Mutating a minibinder against a T5 Orf172 domain protein

The target was a bacteriophage T5 Orf172 DNA-binding domain-containing protein from Enterobacterales, possibly represented by just one domain. Its binding site combined a largely hydrophobic helical surface, several acidic residues, a short stretch of strand and an aromatic C-terminal tail.

Target sequence: MEKQQFLYLVKVQNKHTGEVFVKLGYTGEILRRRKELSARNEHYEYSEYRLFRHDNKSKGYFYDEQTIHDVSSPYRARINRYAMPDGYTECYEYMYIYTLIECLHILGYRSVYDELPEPPQMFAWN

Starting minibinder, 80 residues: MKKELYFESESVKFNGRRYLFIGIQLGDGSKIPFALPAPKKYKKKKTFISPAELKEFFSKNFSPDDKLAKLLMKYIIERL

Predicted complex (target, then binder):
């Protein structure tokens, strides 16, 4: 299997409170990463993965992920580090997903896989 | 005729929290949606605006040092 880098968005739901967030991540091993996240988190459910690849480059995905987190840092969700030891600083309130997608588009990334569904439409665009 | 953008902004509630949704439609028909945590008071808008008015909106609602606002504005202006 050829290893490819991805940036990904994933819905993260607190199993106890029902609160919903979105996580932006980077991986070179997407199938393994999905298994790791699901297996390691008793407090949060991960679903609705969206995978992104750059239009014309195969390197630098990690730095691009960090750029988006850096510009987004004032908008990070406050997540209990004991409940989510891995990735608690990479999450945002769910509706920020629209802004994260636009940041990805700005940096030249496109969705190549969406589990479902499209994010809710904010406006009646016509 | 000067370039104009269709601008929409509205406060919406999701999962007990309020967000300011902003939608910008460019002259080529492409659409740029984004969302931010809402201020306590916000009056919705649907109007055509100039690029200068869009820059003013960003300067009023974001810190001059806000990296996200800079990134979004640059992207929008480059596509006019």
């Amino acid at each position: 299997m050829e290893k490819q880098q991805f940036l990904y968005l994933v819905k993260v739901q607190n199993k106890h409170t029902g609160e919903v967030f979105v996580k932006l991540g980077y991986t070179g091993e997407i199938l393994r990463r999905r298994k790791e996240l699901s297996a390691r988190n008793e407090h949060y459910e991960y679903s609705e993965y969206r995978l992104f690849r750059h239009d014309n480059k195969s390197k630098g995905y990690f730095y691009d992920e960090q750029t988006i987190h850096d510009v987004s840092s004032p908008y990070r969700a406050r997540i209990n580090r004991y409940a989510m030891p891995d990735g608690y600083t990479e999450c945002y309130e769910y509706m920020y997903i629209y802004t994260l997608i636009e940041c990805l588009h700005i940096l030249g990334y496109r969705s190549v896989y969406d589990e479902l569904p499209e994010p809710p439409q904010m406006f009646a665009w016509n | 005729m000067k370039k104009e953008l269709y601008f929409e902004s509205e406060s919406v509630k999701f999962n007990g929290r309020r967000y300011l949704f902003i939608g910008i439609q460019l002259g080529d028909g492409s659409k740029i949606p984004f969302a931010l945590p809402a201020p306590k008071k916000y009056k919705k808008k649907k109007t055509f605006i100039s690029p200068a008015e869009l820059k003013e909106f960003f300067s009023k609602n974001f810190s001059p040092d806000d990296k996200l606002a800079k990134l979004l504005m640059k992207y929008i202006i480059e596509r006019l």

The binder met this site mainly through three strands and its second helix. All structures and binding outcomes described here were computed rather than measured.

Step 1. With Asn15Phe and Leu68Tyr, the binder was predicted to bind far less avidly than the starting design, which remained the current lead. Binder Asn15, in a loop, had only grazed target Gly18, Glu19 and Val20, whereas Leu68, in the second helix, had nestled among target Val71, Tyr75, Tyr96 and Thr99. Tyrosine may have fitted that space poorly, but the variant could not be placed reliably, and neither mutation was tested separately.

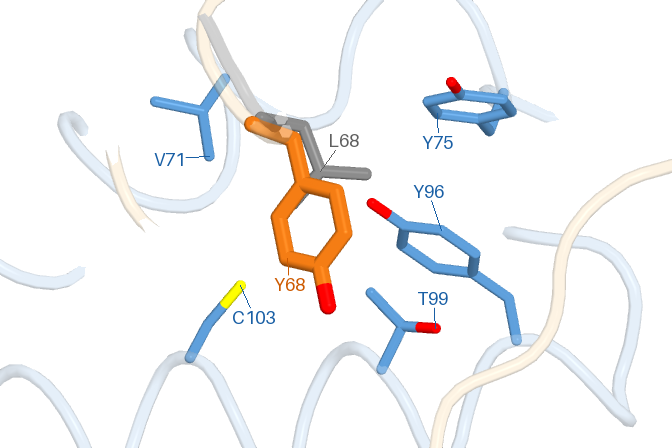
Leu68Tyr near target Val71, Tyr75, Tyr96 and Thr99, with the old side chain gray, the new one orange and target residues blue. Here and below, any dashes link polar atoms that lie close in one sampled model; the discussion ignores those that don't recur across predictions.

Step 2. Modelling indicated that Glu8Asp and Tyr19Arg greatly weakened the interface, and both were dropped. On the binder's first two strands, Glu8 had touched target Phe123, while Tyr19 had hydrogen-bonded to target Glu93 and rested against Met95. No dependable complex emerged. Although arginine can pair with glutamate, it may have been a poor substitute for a ring beside methionine.

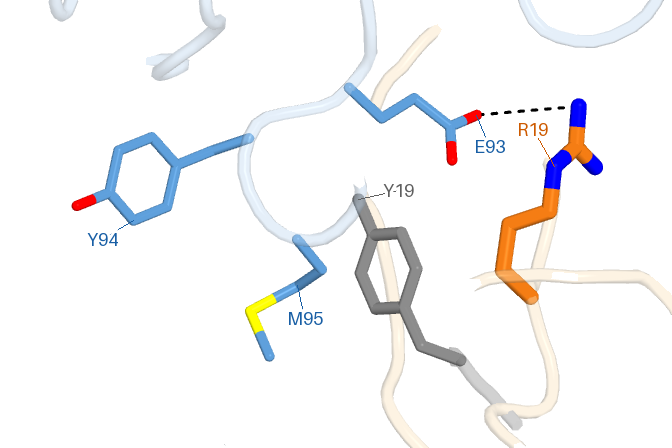
Tyr19Arg beside target Glu93, Tyr94 and Met95.

Step 3. The predicted affinity of the Tyr19Phe and Leu71Met variant came out ahead, making it the current lead. Binder Phe19 still lay against target Glu93 and Met95, suggesting that the lost hydrogen bond was dispensable. In the second helix, the longer Met71 kept target Ile106 and also reached Cys103. Target Met122 gained contact with binder Val12 and lost it with Pro33. Either mutation could have supplied the benefit.

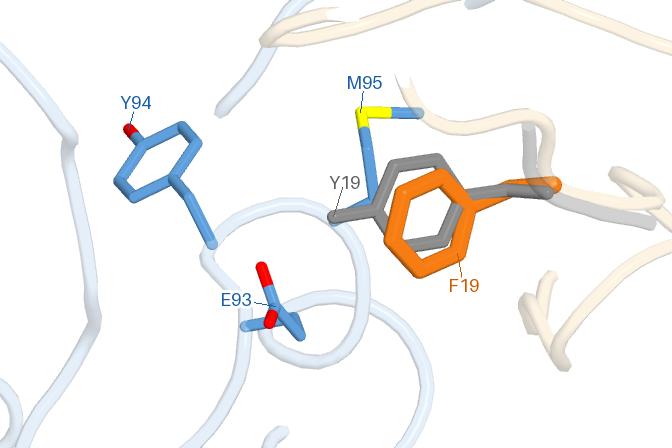
Tyr19Phe beside target Glu93, Tyr94 and Met95.

Step 4. The variant carrying Ala35Ser and Leu68Asp was expected to bind far less tightly than the current lead and was discarded. Binder Ala35, on the third strand, had made a backbone hydrogen bond to target Thr99. The new arrangement was uncertain, but burying a carboxylate in the hydrophobic surroundings of binder Leu68 would plausibly be costly.

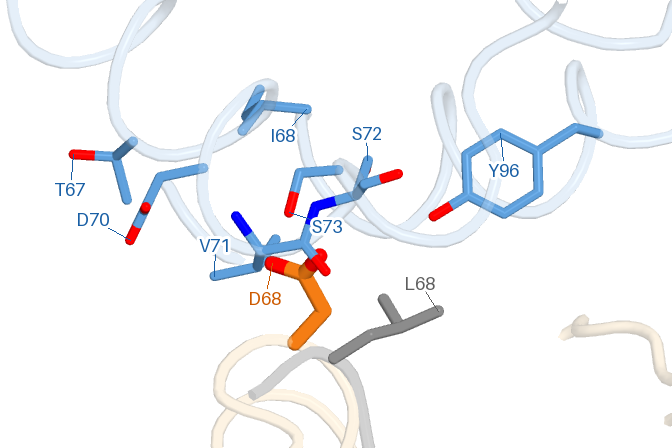
Leu68Asp, overlaid on the earlier design's pose, near target Asp70, Val71 and Tyr96.

Step 5. Owing to Arg17His and Leu72Lys, the modelled complex weakened sharply, so the current lead stood. Binder Arg17, on the second strand, had formed salt bridges with target Glu19 and Glu93, while helical Leu72 had just brushed target Ile106. A shorter, mostly neutral histidine may have forfeited those bridges, or lysine may have disturbed the binder's own packing. No trustworthy structure was available to decide.

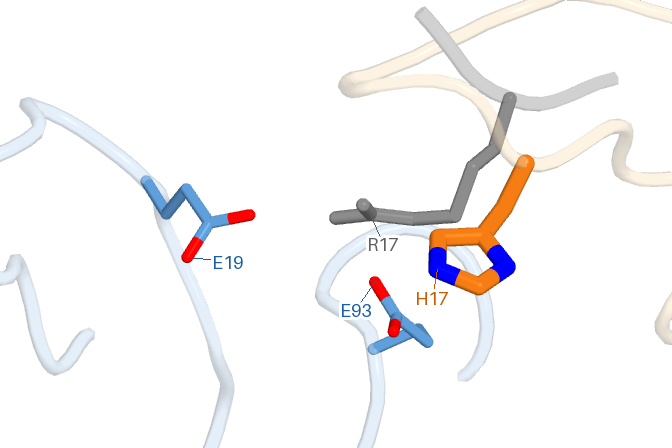
Arg17His, overlaid on the earlier design's pose, near target Glu19 and Glu93.

Step 6. With Phe14Trp and Phe34Tyr, predicted binding was far less avid, and neither was kept. On the binder's first strand, Trp14 retained target Tyr94 and Met95 but lost Val20. On the third, Tyr34 retained target Thr99 and added Glu102. The larger side chains may have fitted awkwardly, though these modest contact changes did not explain so large a decline.

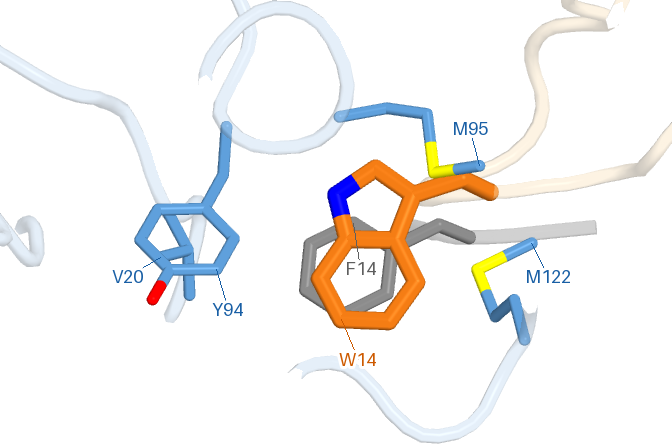
Phe14Trp among target Val20, Tyr94, Met95 and Met122.

Step 7. According to the model, Phe21Gln and Leu68Pro severely weakened the interface, and the pair was rejected. Binder Phe21, on the second strand, had touched target Tyr98, Met122 and Phe123. The variant found no convincing placement. Polar glutamine could have spoiled that packing, while proline could have distorted the binder's helix and removed the leucine's contacts.

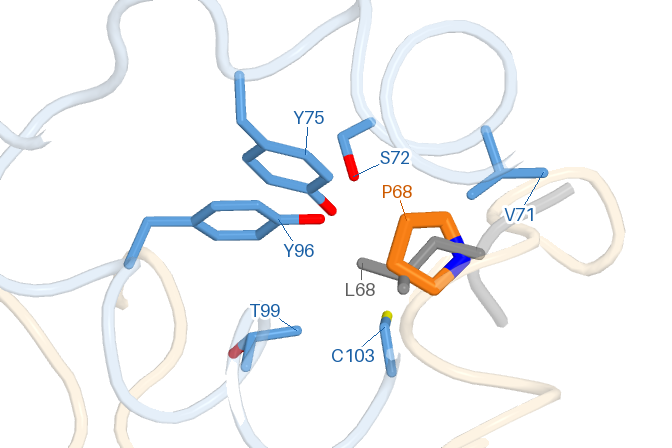
Leu68Pro near target Val71, Tyr75, Tyr96 and Thr99.

Step 8. The computed affinity of the Glu10Asp and Val12Leu variant came out about even with the current lead, which was retained. On the binder's first strand, Glu10 had skimmed target Met122 and Phe123, and Asp10 skimmed only Phe123. Leu12 touched target Met122 more lightly than valine had, while binder Leu36 gained target Tyr96. These contacts seemed to tolerate conservative changes.

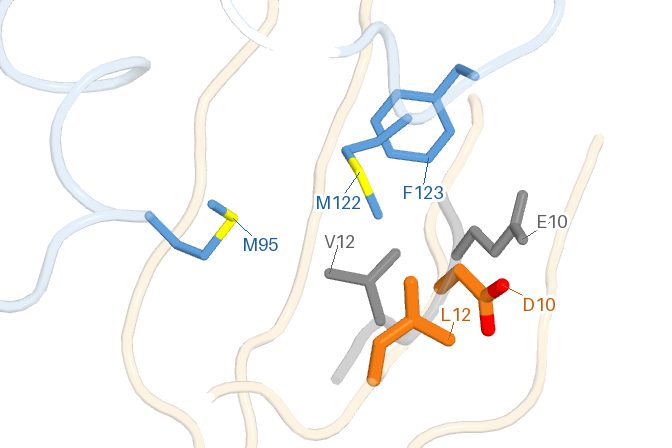
Val12Leu and Glu10Asp near target Met95, Met122 and Phe123.

Step 9. The Phe14His and Gln25Leu variant was expected to bind about as tightly as the current lead and was not adopted. Binder His14 kept target Met95 but gave up Val20 and Tyr94. On the second strand, Leu25 met target Trp125 just as glutamine had. Either a smaller ring sufficed at position 14, or the more hydrophobic leucine offset a loss.

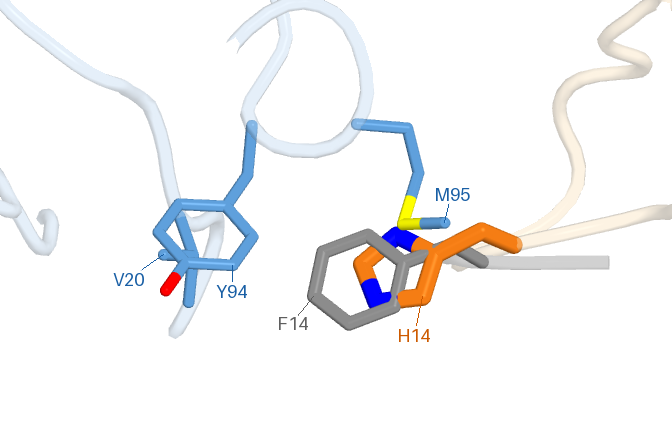
Phe14His beside target Val20, Tyr94 and Met95.

Step 10. After Lys31Arg and Pro37Asp, the modelled complex stayed about as strong, and the current lead was unchanged. Both mutations lay on the binder's third strand. Arg31 leaned on target Trp125 as lysine had, in keeping with their similar chemistry. Asp37 preserved the contact with target Tyr75 and added a backbone hydrogen bond to it, without evident net benefit.

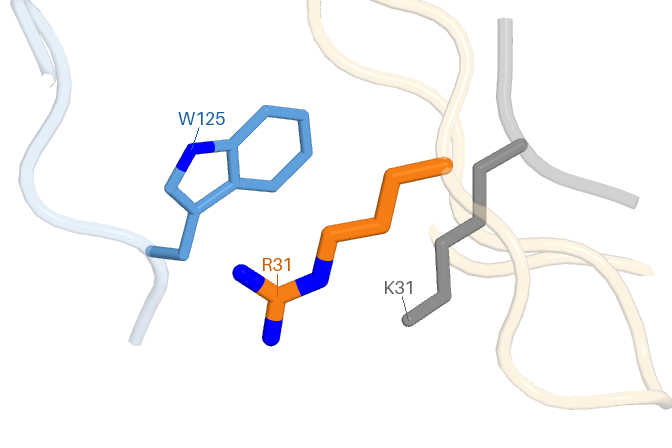
Lys31Arg beside target Trp125.

Step 11. With Glu8Arg and Pro33Asn, the binder was predicted to bind more avidly and became the current lead. Binder Arg8 kept target Phe123, reached Trp125 and hydrogen-bonded to the backbone of Ala124. Asn33 exchanged proline's packing against target Glu102 and Trp125 for a backbone hydrogen bond to Glu102, and binder Tyr6 also met Trp125. Arginine stacks well on aromatic rings, and replacing proline frees a backbone NH, so either mutation may have helped.

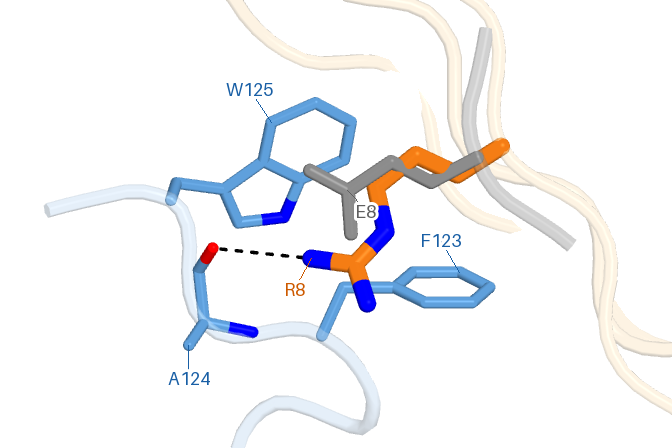
Glu8Arg alongside target Phe123, Ala124 and Trp125.

Step 12. Modelling suggested that Phe21Leu and Met71Leu left the interface about as strong, and neither was carried forward. Binder Leu21 held target Met122 and Phe123 but lost Met95 and Tyr98. Leu71 held target Ile106 but lost Val71, Cys103 and Leu107. New contacts from binder Asn33 to target Met122 and binder Lys67 to target Asp70 may have compensated.

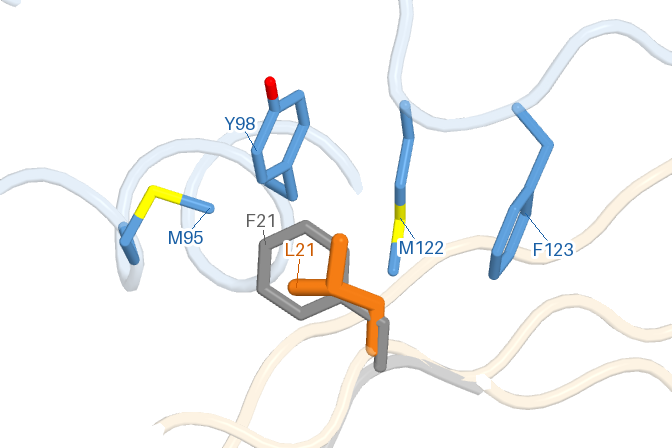
Phe21Leu among target Met95, Tyr98, Met122 and Phe123.

Step 13. The predicted affinity of the Ile32His and Leu36Met variant fell behind that of the current lead, which stayed in place. On the binder's third strand, His32 remained against target Glu102 and added a hydrogen bond to it, while Met36 preserved contact with target Tyr75. However, binder Asn33 lost its backbone hydrogen bond to Glu102, possibly an unfavorable trade.

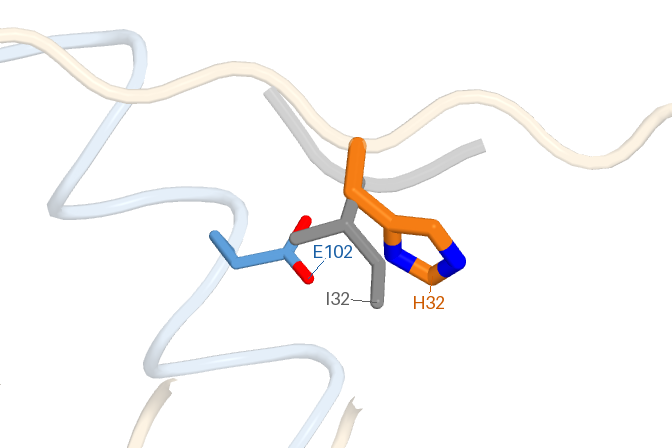
Ile32His beside target Glu102.

Step 14. The variant with Glu10Asp and Lys67Ile was expected to bind less tightly and was set aside. The shorter binder Asp10 lost target Phe123, while helical Ile67 touched target Val71 as lysine had. Binder Asn33 again lost its backbone bond to target Glu102. Glu10Asp had been tolerated in step 8, hinting that removing a positive charge near target Asp70 mattered, although the backgrounds differed.

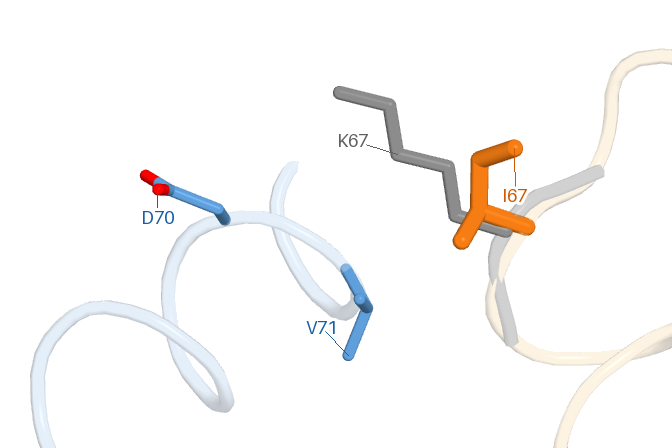
Lys67Ile beside target Asp70 and Val71.

Step 15. Owing to Asn15Gln and Leu36Ile, the modelled complex strengthened, and this variant became the current lead. Where asparagine had hardly reached, binder Gln15 settled against target Glu19 and Val20 and hydrogen-bonded to the Val20 backbone. Ile36 largely withdrew from target Tyr75, while binder Phe14 gained target Val20 and binder Asn33 gained target Met122. Glutamine's extra length was a plausible cause, though it was not tested alone.

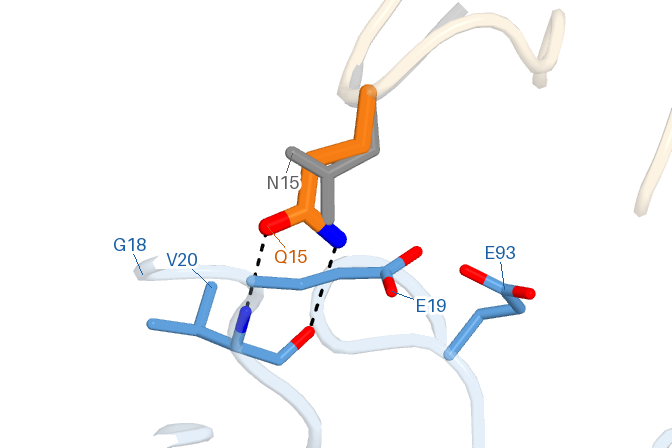
Asn15Gln near target Gly18, Glu19, Val20 and Glu93.

Step 16. With Tyr6Lys and Arg17Lys, the binder was predicted to bind much as before, so the current lead was kept. On its first strand, Lys6 reached target Trp125, whereas tyrosine had made no steady contact in the current lead. Binder Gln25 also met Trp125. Lys17 preserved the packing and salt bridge with target Glu93, suggesting that either positive side chain could serve.

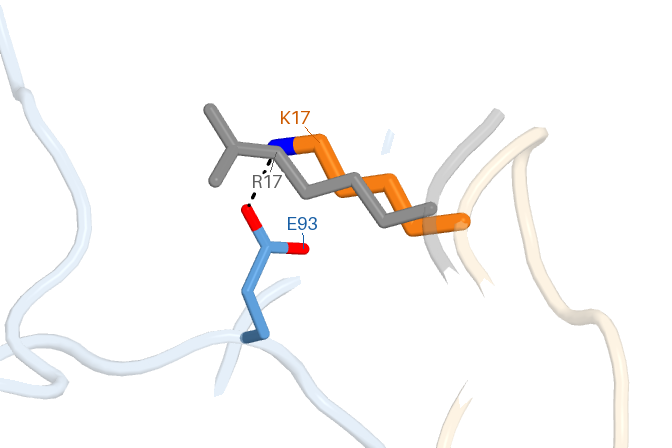
Arg17Lys beside target Glu93.

Step 17. The computed affinity of the Tyr6Lys and Lys31Glu variant came out roughly level with the current lead, and it was not adopted. Binder Lys6 now only grazed target Asn126, and position 31 scarcely touched target Glu102 with either charge. Such peripheral placement probably explained why the charge reversal was tolerated.

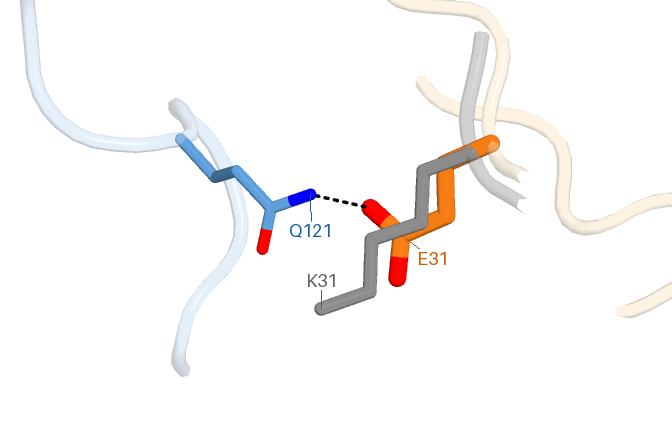
Lys31Glu near target Gln121.

The best design was the one from step 15, carrying Glu8Arg, Asn15Gln, Tyr19Phe, Pro33Asn, Leu36Ile and Leu71Met. Its interface was confidently modelled, and its predicted binding was far better than that of the starting design.

Final sequence: MKKELYFRSESVKFQGRRFLFIGIQLGDGSKINFAIPAPKKYKKKKTFISPAELKEFFSKNFSPDDKLAKMLMKYIIERL

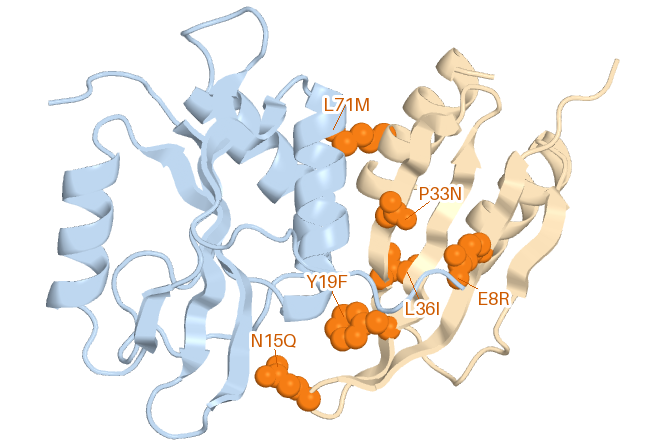
The whole final complex, with the target pale blue, the binder pale orange and side chains that differ from the start as orange spheres.

The predictions favored a hydrophobic center: binder Leu68 against target Tyr75, Tyr96 and Thr99, binder Phe14 and Phe19 around target Met95, binder Phe21 against target Met122 and Phe123, and binder Met71 against target Ile106. Leucines at binder positions 21 and 71 were tolerated together. Around this center, the predictions favored positive side chains at binder positions 17 and 67, facing target Glu93 and Asp70, and Arg8 beside the target's aromatic tail. They also favored hydrogen bonds involving backbone, from binder Gln15, Asn33 and Ala35 to target Val20, Glu102 and Thr99, respectively.

Because mutations came in pairs, the warnings were less certain for any single residue. The predictions disfavored variants with tyrosine, aspartate or proline at binder position 68, arginine at 19 or histidine at 17, along with joint enlargement of Phe14 and Phe34 and changes that cost Asn33 its backbone hydrogen bond.